An antibody at this site on a bacterial YlxR domain-containing protein faces a mixed chemical problem. Arginines and lysines dominate the surface, but an aspartate lies among them, along with exposed backbone and several methionines. A charged side chain that complements one residue can easily repel its neighbour.

Target sequence: MKVKKIPLRMCTGCMEMKPKKELIRVVRSQDGEVSMDLTGKKSGRGAYICKDIECLEKAFKTKRLSRNLDAVIDEEIYNRLREEIINE

Starting antibody Fv: VH: QVQLQQSGPRLVRPSQTLSLTCAISGDSISNEDNDWSWIRQSPSRGLEWLGRTYNNDGWYNDYAVSVKSRITVNPDTSRNQFTLQLNSVTPEDTALYYCARRTISLYTPLPFYFDYWGQGTLVTVSS VL: QSALTQPASVSGSPGQSITISCTGTSSLIENNDFINWYQQHPDKAPKVLLYEVSKRASGVSSRFSGSKSGNTASLTISGLQAEDQADYHCSSFAKGGQIVFGGGTKLTVL

All structures here are computed, and every binding outcome comes from a predicted interface rather than a measurement. Numbering runs sequentially along each chain, without an antibody scheme. Antibody residues are marked heavy-chain or light-chain, and unmarked residues belong to the target. Each variant is made from, and compared with, the reference, meaning the best design so far.

The first variant combines heavy-chain D57T with light-chain G97N, and predicted binding is far weaker. In the reference, heavy-chain Asp57 in CDR-H2 forms salt bridges with Arg9 and Lys20 and a hydrogen bond with Tyr48. Light-chain Gly97 in CDR-L3 bonds backbone to backbone with Asp70. Threonine removes the charge and asparagine may distort the loop, but the variant has no reliable pose in which to check either idea.

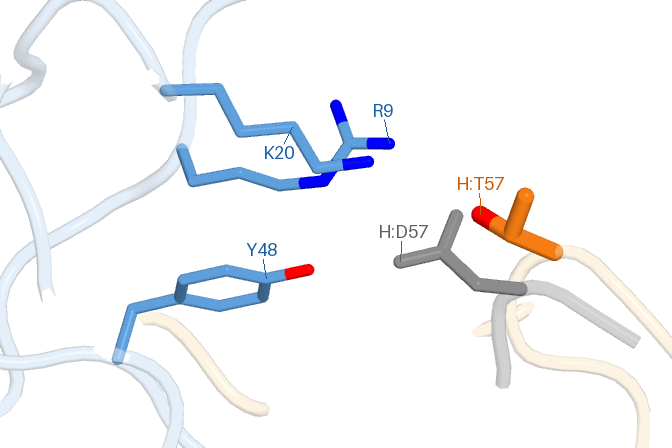
Heavy-chain D57T is overlaid on the reference pose, with the old side chain gray, the new one orange, and target Arg9, Lys20 and Tyr48 blue. The close-ups each come from a single predicted structure, whose polar contacts are dashed; the text goes by what most predictions agree on, which may be fewer bonds.

Heavy-chain R102K, alone, is predicted to be severely damaging. This CDR-H3 arginine makes a salt bridge with Asp70 while lying near the like charge of Arg45. Lysine keeps the charge, yet the complex cannot be placed confidently. The position probably depends on the reach and hydrogen-bonding geometry of the flat guanidinium group.

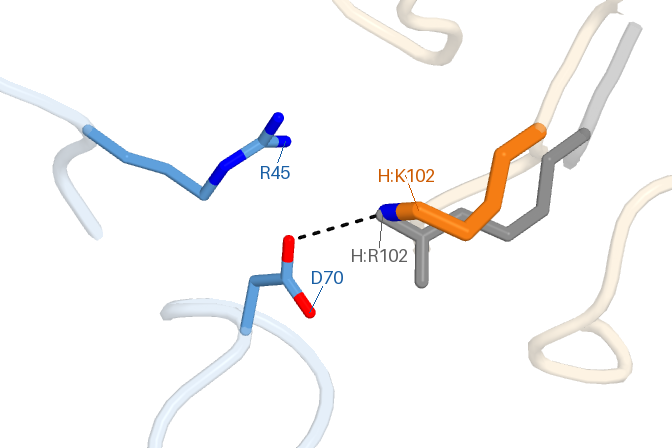
Heavy-chain R102K is shown with target Arg45 and Asp70.

With heavy-chain N56E and I104E together, predicted binding is greatly reduced. The original asparagine hydrogen-bonds to the backbone of Gly46, and the isoleucine rests against Arg45. No dependable contacts emerge for the glutamates. Adding acid near a basic surface apparently cannot replace these specific fits, although either mutation could be responsible.

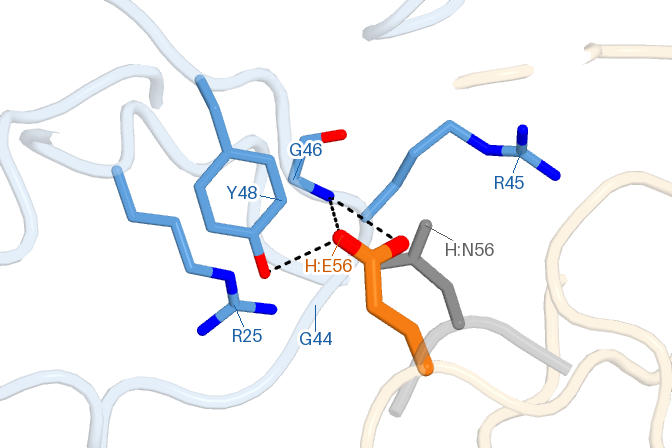
Heavy-chain N56E appears beside target Arg25, Gly44, Arg45, Gly46 and Tyr48.

The light-chain pair A94W and G97S is computed to be highly unfavorable. Both positions lie in CDR-L3 beside Asp70, which the alanine grazes and the glycine holds through a backbone hydrogen bond. The new pose is uncertain. The loop may lack room for tryptophan, or may need a conformation that glycine adopts more easily than serine.

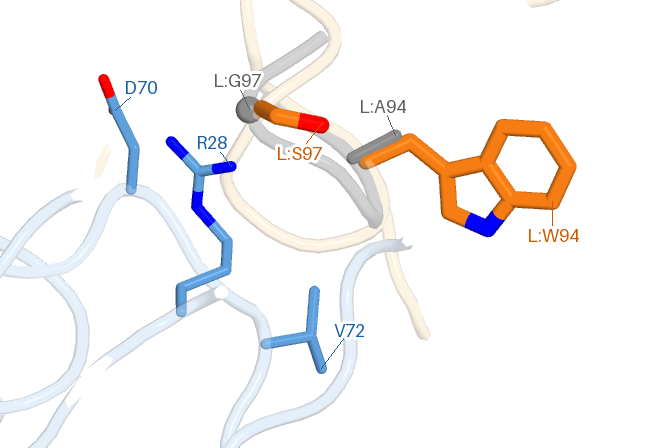
Light-chain A94W and G97S are overlaid on the reference pose near target Arg28, Asp70 and Val72.

Heavy-chain N56H and N61H, both in CDR-H2, give weaker predicted binding. The first replaces the amide that bonds to the Gly46 backbone, and the second alters a residue only marginally in contact with Gln30. Neither histidine can be located with confidence. Disturbing the Gly46 bond is a plausible cost, but the pair does not isolate it.

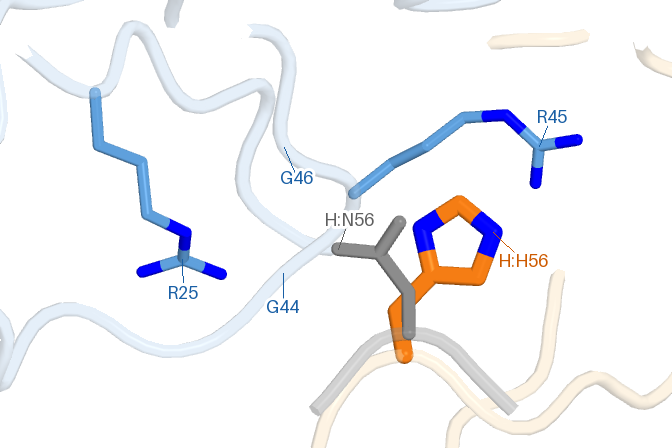
Heavy-chain N56H is drawn with target Arg25, Gly44, Arg45 and Gly46.

For heavy-chain R52N with Y54Q, predicted binding is reduced. In the reference, the CDR-H2 arginine pairs with Asp70 despite the nearby positive charges of Arg28 and Arg45, and the tyrosine lies against Arg45. The variant settles into no convincing pose. Any relief from repulsion seems insufficient to pay for giving up both a salt bridge and an aromatic surface.

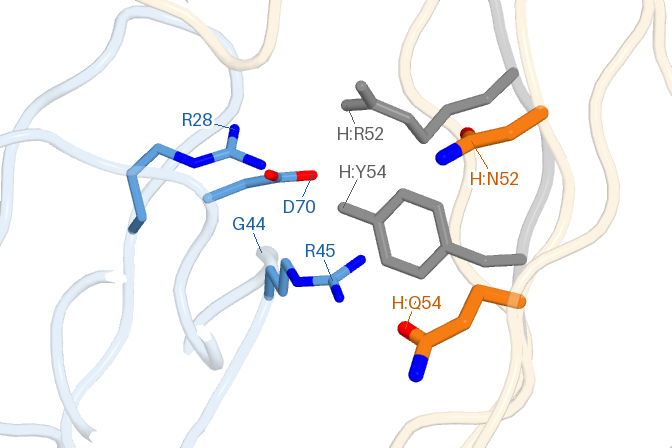
Heavy-chain R52N and Y54Q are shown among target Arg28, Gly44, Arg45 and Asp70.

The single mutation heavy-chain I104W is predicted to be damaging. Isoleucine at this CDR-H3 position sits against Arg45. Tryptophan can stack well on arginine in general, but here no trustworthy arrangement results, which suggests that the indole is too large for the space.

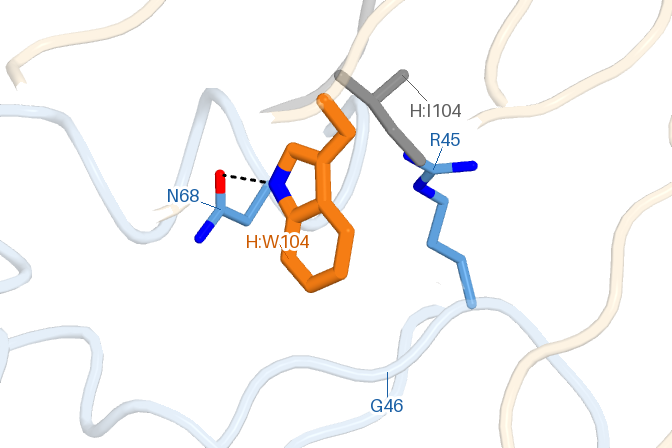
Heavy-chain I104W appears with target Arg45, Gly46 and Asn68.

Heavy-chain D35W plus light-chain F34E makes predicted binding much weaker. The CDR-H1 aspartate forms a salt bridge with Arg45, while the CDR-L1 phenylalanine lies against Lys63 and Arg67. The variant thus removes a charge partner in one place and a broad packing surface in another. With its pose unresolved, the share of each is unknown.

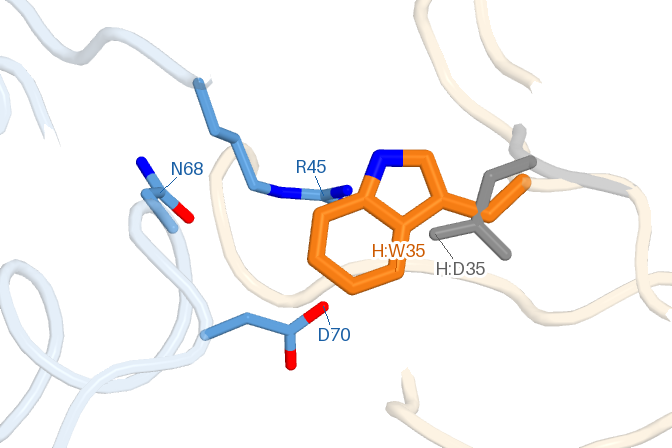
Heavy-chain D35W is overlaid on the reference pose beside target Arg45, Asn68 and Asp70.

Heavy-chain I104S and L106N leave predicted binding essentially unchanged. Serine trades the isoleucine's packing against Arg45 for a hydrogen bond to the same residue. The asparagine, like the leucine before it, only skims the target, and heavy-chain Pro109 gains contact with Met10. A small polar residue therefore seems tolerated at heavy-chain position 104, but the starting design remains the reference.

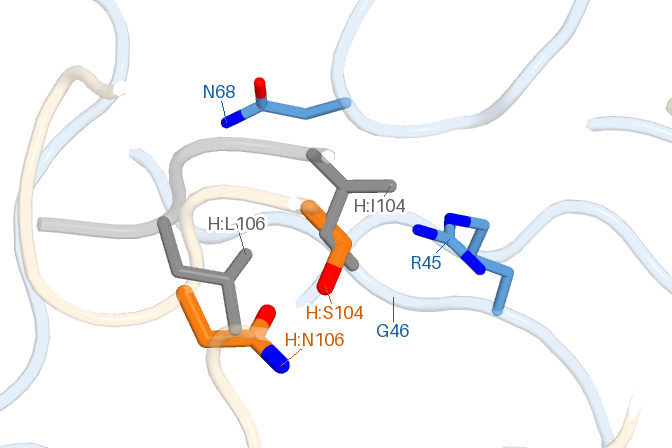
Heavy-chain I104S and L106N are drawn near target Arg45, Gly46 and Asn68.

Pairing heavy-chain D57T with L106Y is computed to be strongly unfavorable. The aspartate's salt bridges to Arg9 and Lys20 are again forfeited, whereas the leucine has only glancing contacts to lose. No reliable pose is obtained. Two large losses sharing heavy-chain D57T point toward the carboxylate, though neither tests it alone.

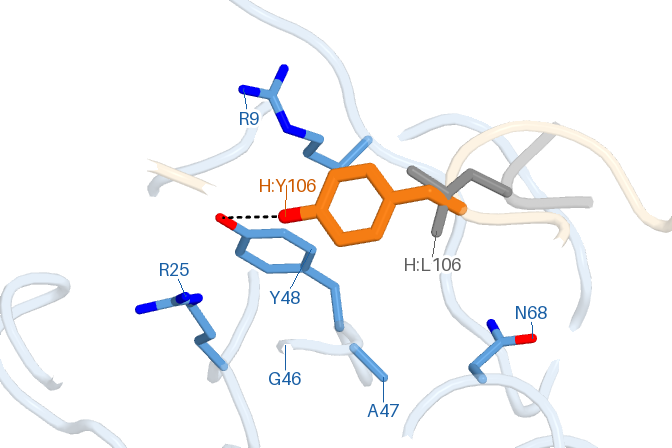
Heavy-chain L106Y is shown with target Arg9, Arg25, Gly46, Tyr48 and Asn68.

With heavy-chain Y60N, predicted binding is stronger. The CDR-H2 tyrosine rests on Ser43 and Gly44, while asparagine stays against Gly44 and adds a hydrogen bond to its backbone. Nearby, heavy-chain Asn56 gains packing against Gly46, and heavy-chain Asp57 gains a salt bridge to Arg25 and packing against Tyr48, although light-chain Phe34 loses Lys63. The smaller side chain may let CDR-H2 seat more closely. This variant becomes the reference.

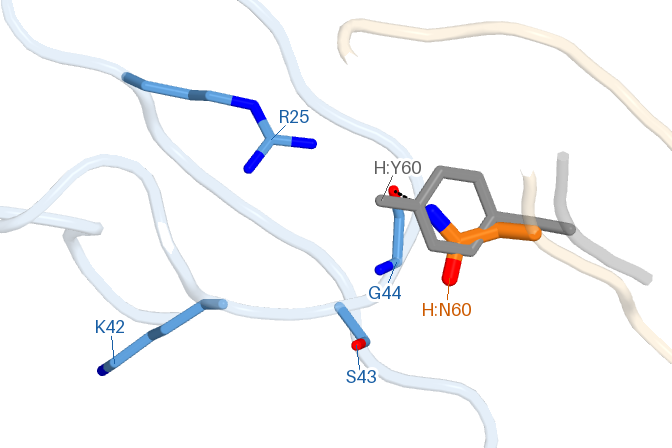
Heavy-chain Y60N appears beside target Arg25, Lys42, Ser43 and Gly44.

Heavy-chain S105G and T108Q are predicted to be highly advantageous together. Their own contacts do not explain it: both original residues touch the target only lightly, the glycine just brushes Arg67, and the glutamine has no lasting partner. Elsewhere in CDR-H3, the backbone of heavy-chain Ile104 now hydrogen-bonds to Arg67, and heavy-chain Leu106 settles against Asn68. A change in loop shape is a reasonable inference. Both mutations are carried forward.

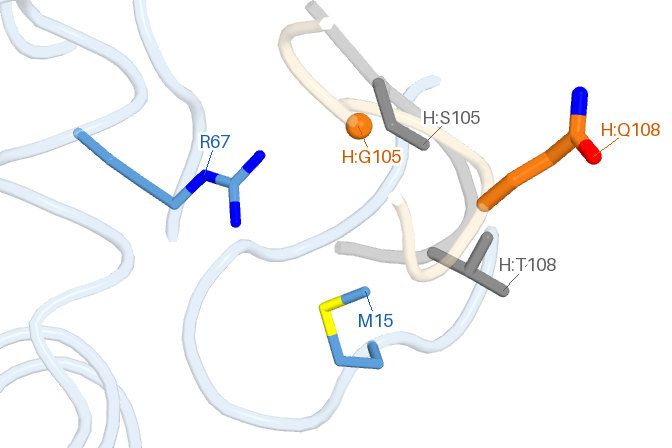
Heavy-chain S105G and T108Q are shown with target Met15 and Arg67.

Under heavy-chain D35Y and G105E, predicted binding is sharply reduced. Tyrosine contacts Arg45 and Asp70 but cannot keep the aspartate's salt bridge to Arg45. The glutamate finds no stable partner, and the backbone bond from heavy-chain Ile104 to Arg67 disappears. New salt bridges elsewhere, to Arg9 and Arg67, do not compensate. The lost charge pair, an altered loop, or both may be responsible.

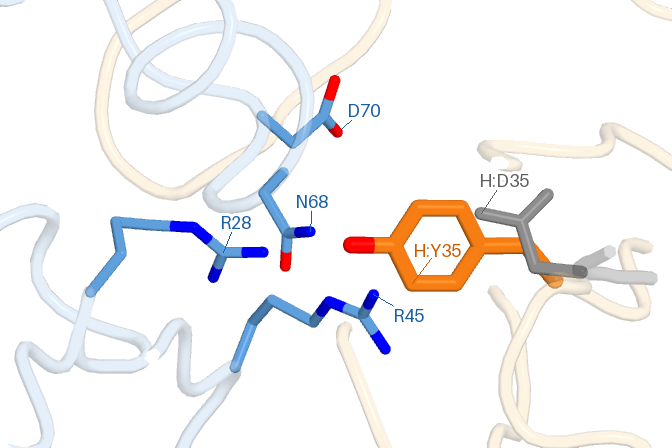
Heavy-chain D35Y is drawn among target Arg28, Arg45, Asn68 and Asp70.

Heavy-chain R52Y with light-chain G96Q improves predicted binding. Tyrosine gives up the arginine's salt bridge but hydrogen-bonds to Arg28, Arg45 and Asp70, and also packs against Asp70. A neutral hydroxyl can both donate and accept, which plausibly suits this cluster of opposite charges, and the asparagine tried earlier may have been too short. The glutamine exchanges the glycine's backbone bond to Arg28 for a bond to the Asp31 backbone and contact with Asp31 and Gly32. Meanwhile, heavy-chain Tyr54 takes over the Gly44 bond from heavy-chain Asn60. Both mutations enter the reference.

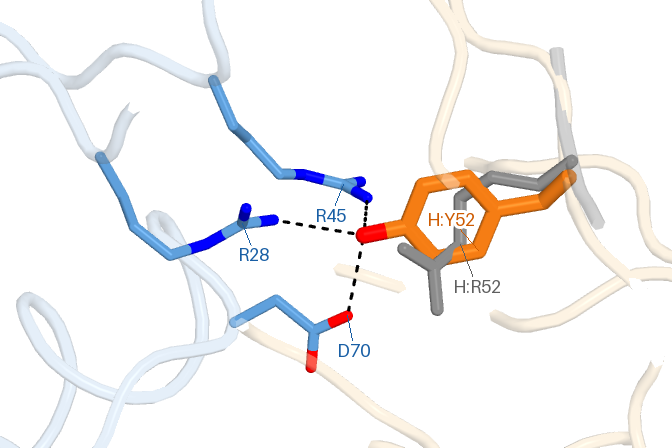
Heavy-chain R52Y appears with target Arg28, Arg45 and Asp70.

The combination of heavy-chain N56A and F112G is predicted to be very damaging. Alanine lacks the amide that bonds to the Gly46 backbone, and glycine removes the CDR-H3 ring that lies against Arg67. The modelled complex is no longer well defined, perhaps because two separate supports go at once.

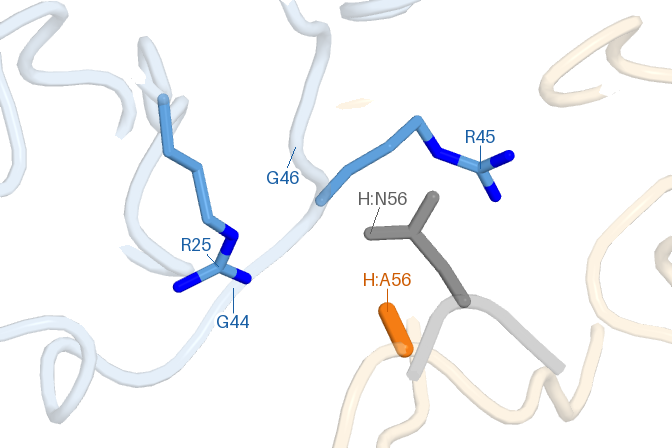
Heavy-chain N56A is shown near target Arg25, Gly44, Arg45 and Gly46.

Light-chain F93L and Q96G, the latter restoring the original glycine, are computed to be favorable. Leucine covers Asp70, Ala71 and Val72 just as phenylalanine does, while glycine gives up the glutamine's hold on Asp31 and Gly32. Light-chain Phe34 gains contact with Ser66 and light-chain Glu52 a salt bridge to Arg67, but CDR-H2 loses hydrogen bonds to Gln30, Ser43 and Gly44. These mixed changes offer no clear explanation, though the glutamine is evidently dispensable here. This variant is the new reference.

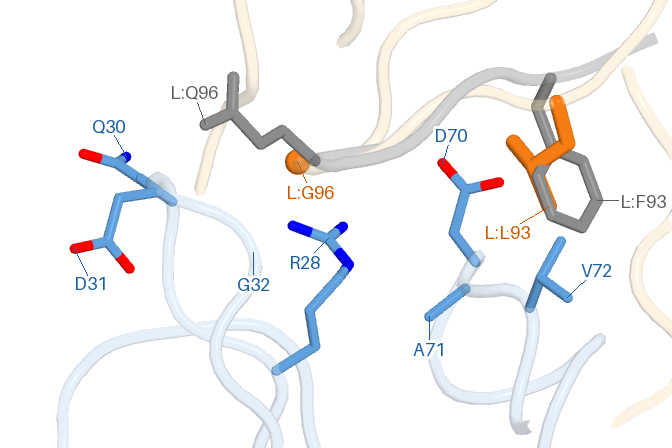
Light-chain F93L and Q96G are drawn with target Arg28, Asp31, Gly32, Asp70, Ala71 and Val72.

For heavy-chain L106P with light-chain D33I, predicted binding is weaker. Proline retains only a trace of the leucine's contact with Asn68. In CDR-L1, isoleucine loses the aspartate's salt bridge and packing with Lys63, and neighbouring light-chain Phe34 lets go of that lysine too. Either loss could outweigh the new contact between heavy-chain Ile104 and Arg67.

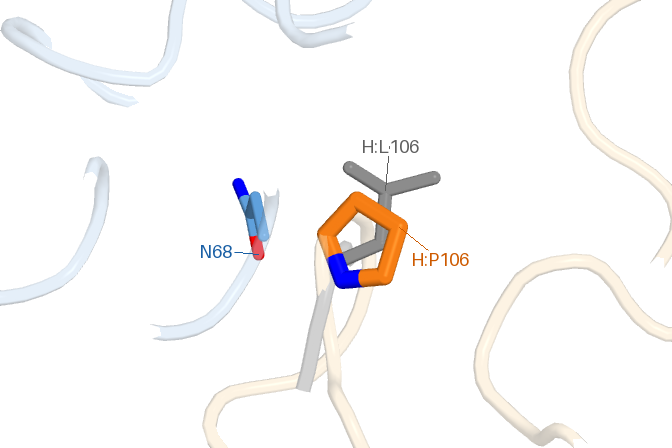
Heavy-chain L106P appears beside target Asn68.

Heavy-chain F112E on its own reduces predicted binding. Phenylalanine lies against both Arg67 and Asp70. Glutamate still touches Arg67, but forms no salt bridge with it and brings negative charge close to Asp70, which also loses its packing with heavy-chain Tyr52. Repulsion and the missing ring probably outweigh the hydrogen bonds that heavy-chain Asn60 regains with Gln30 and Ser43.

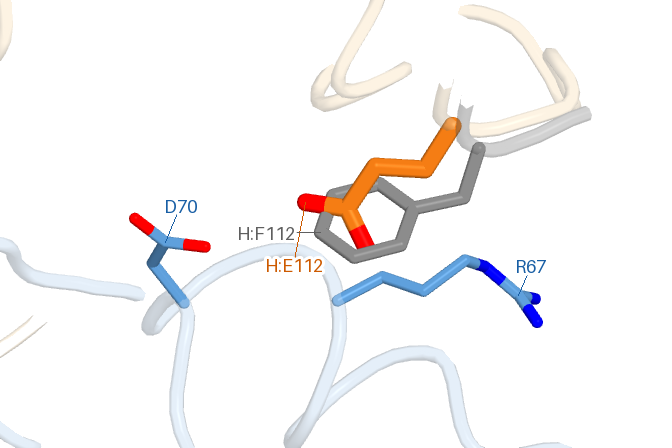
Heavy-chain F112E is shown with target Arg67 and Asp70.

The best design overall carries heavy-chain R52Y, Y60N, S105G and T108Q together with light-chain F93L. Its predicted binding is far stronger than that of the start, and its interface is modelled with confidence.

Final sequence: VH: QVQLQQSGPRLVRPSQTLSLTCAISGDSISNEDNDWSWIRQSPSRGLEWLGYTYNNDGWNNDYAVSVKSRITVNPDTSRNQFTLQLNSVTPEDTALYYCARRTIGLYQPLPFYFDYWGQGTLVTVSS VL: QSALTQPASVSGSPGQSITISCTGTSSLIENNDFINWYQQHPDKAPKVLLYEVSKRASGVSSRFSGSKSGNTASLTISGLQAEDQADYHCSSLAKGGQIVFGGGTKLTVL

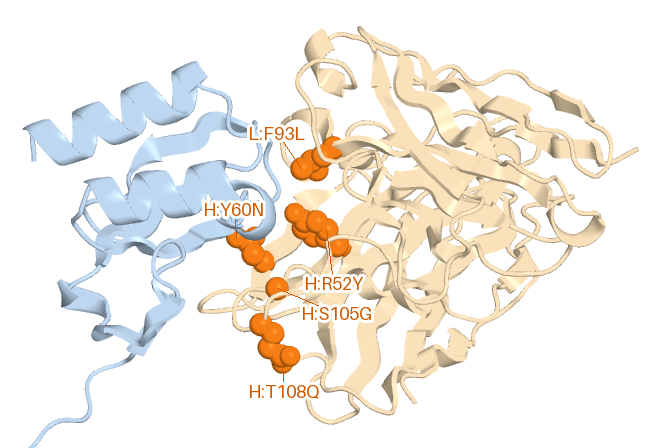
The whole final complex shows the target in pale blue, the antibody in pale orange, and side chains that differ from the start as orange spheres.

For this target, the predictions favor charges placed against specific partners: heavy-chain Asp35 with Arg45, heavy-chain Asp57 with Arg9, and heavy-chain Arg102 with Asp70. The final model also pairs heavy-chain Asp62 with Arg28, light-chain Asp33 with Lys63, light-chain Glu52 with Arg67, and light-chain Lys95 with Glu33. Where opposite target charges crowd together, neutral aromatics appear well suited, with heavy-chain Tyr52 bonding across Arg28, Arg45 and Asp70, and heavy-chain Phe112 spanning Arg67 and Asp70.

Near the exposed backbone from Gly44 to Gly46, the predictions favor small amides at heavy-chain positions 56 and 60, beside the ring of heavy-chain Tyr54. Further packing comes from heavy-chain Tyr107 on Met10 and Met17, heavy-chain Leu106 on Asn68, light-chain Phe34 on Lys63, Ser66 and Arg67, and light-chain Leu93 on Asp70 through Val72. Heavy-chain Gly105 and Gln108 are favored as a pair, possibly through loop shape.

Single mutations argue against lysine at heavy-chain position 102, tryptophan at 104 and glutamate at 112. Paired mutations caution, less directly, against removing the salt-bridging aspartates, enlarging light-chain Ala94 or Gly97, or adding glutamate simply because the target surface is basic.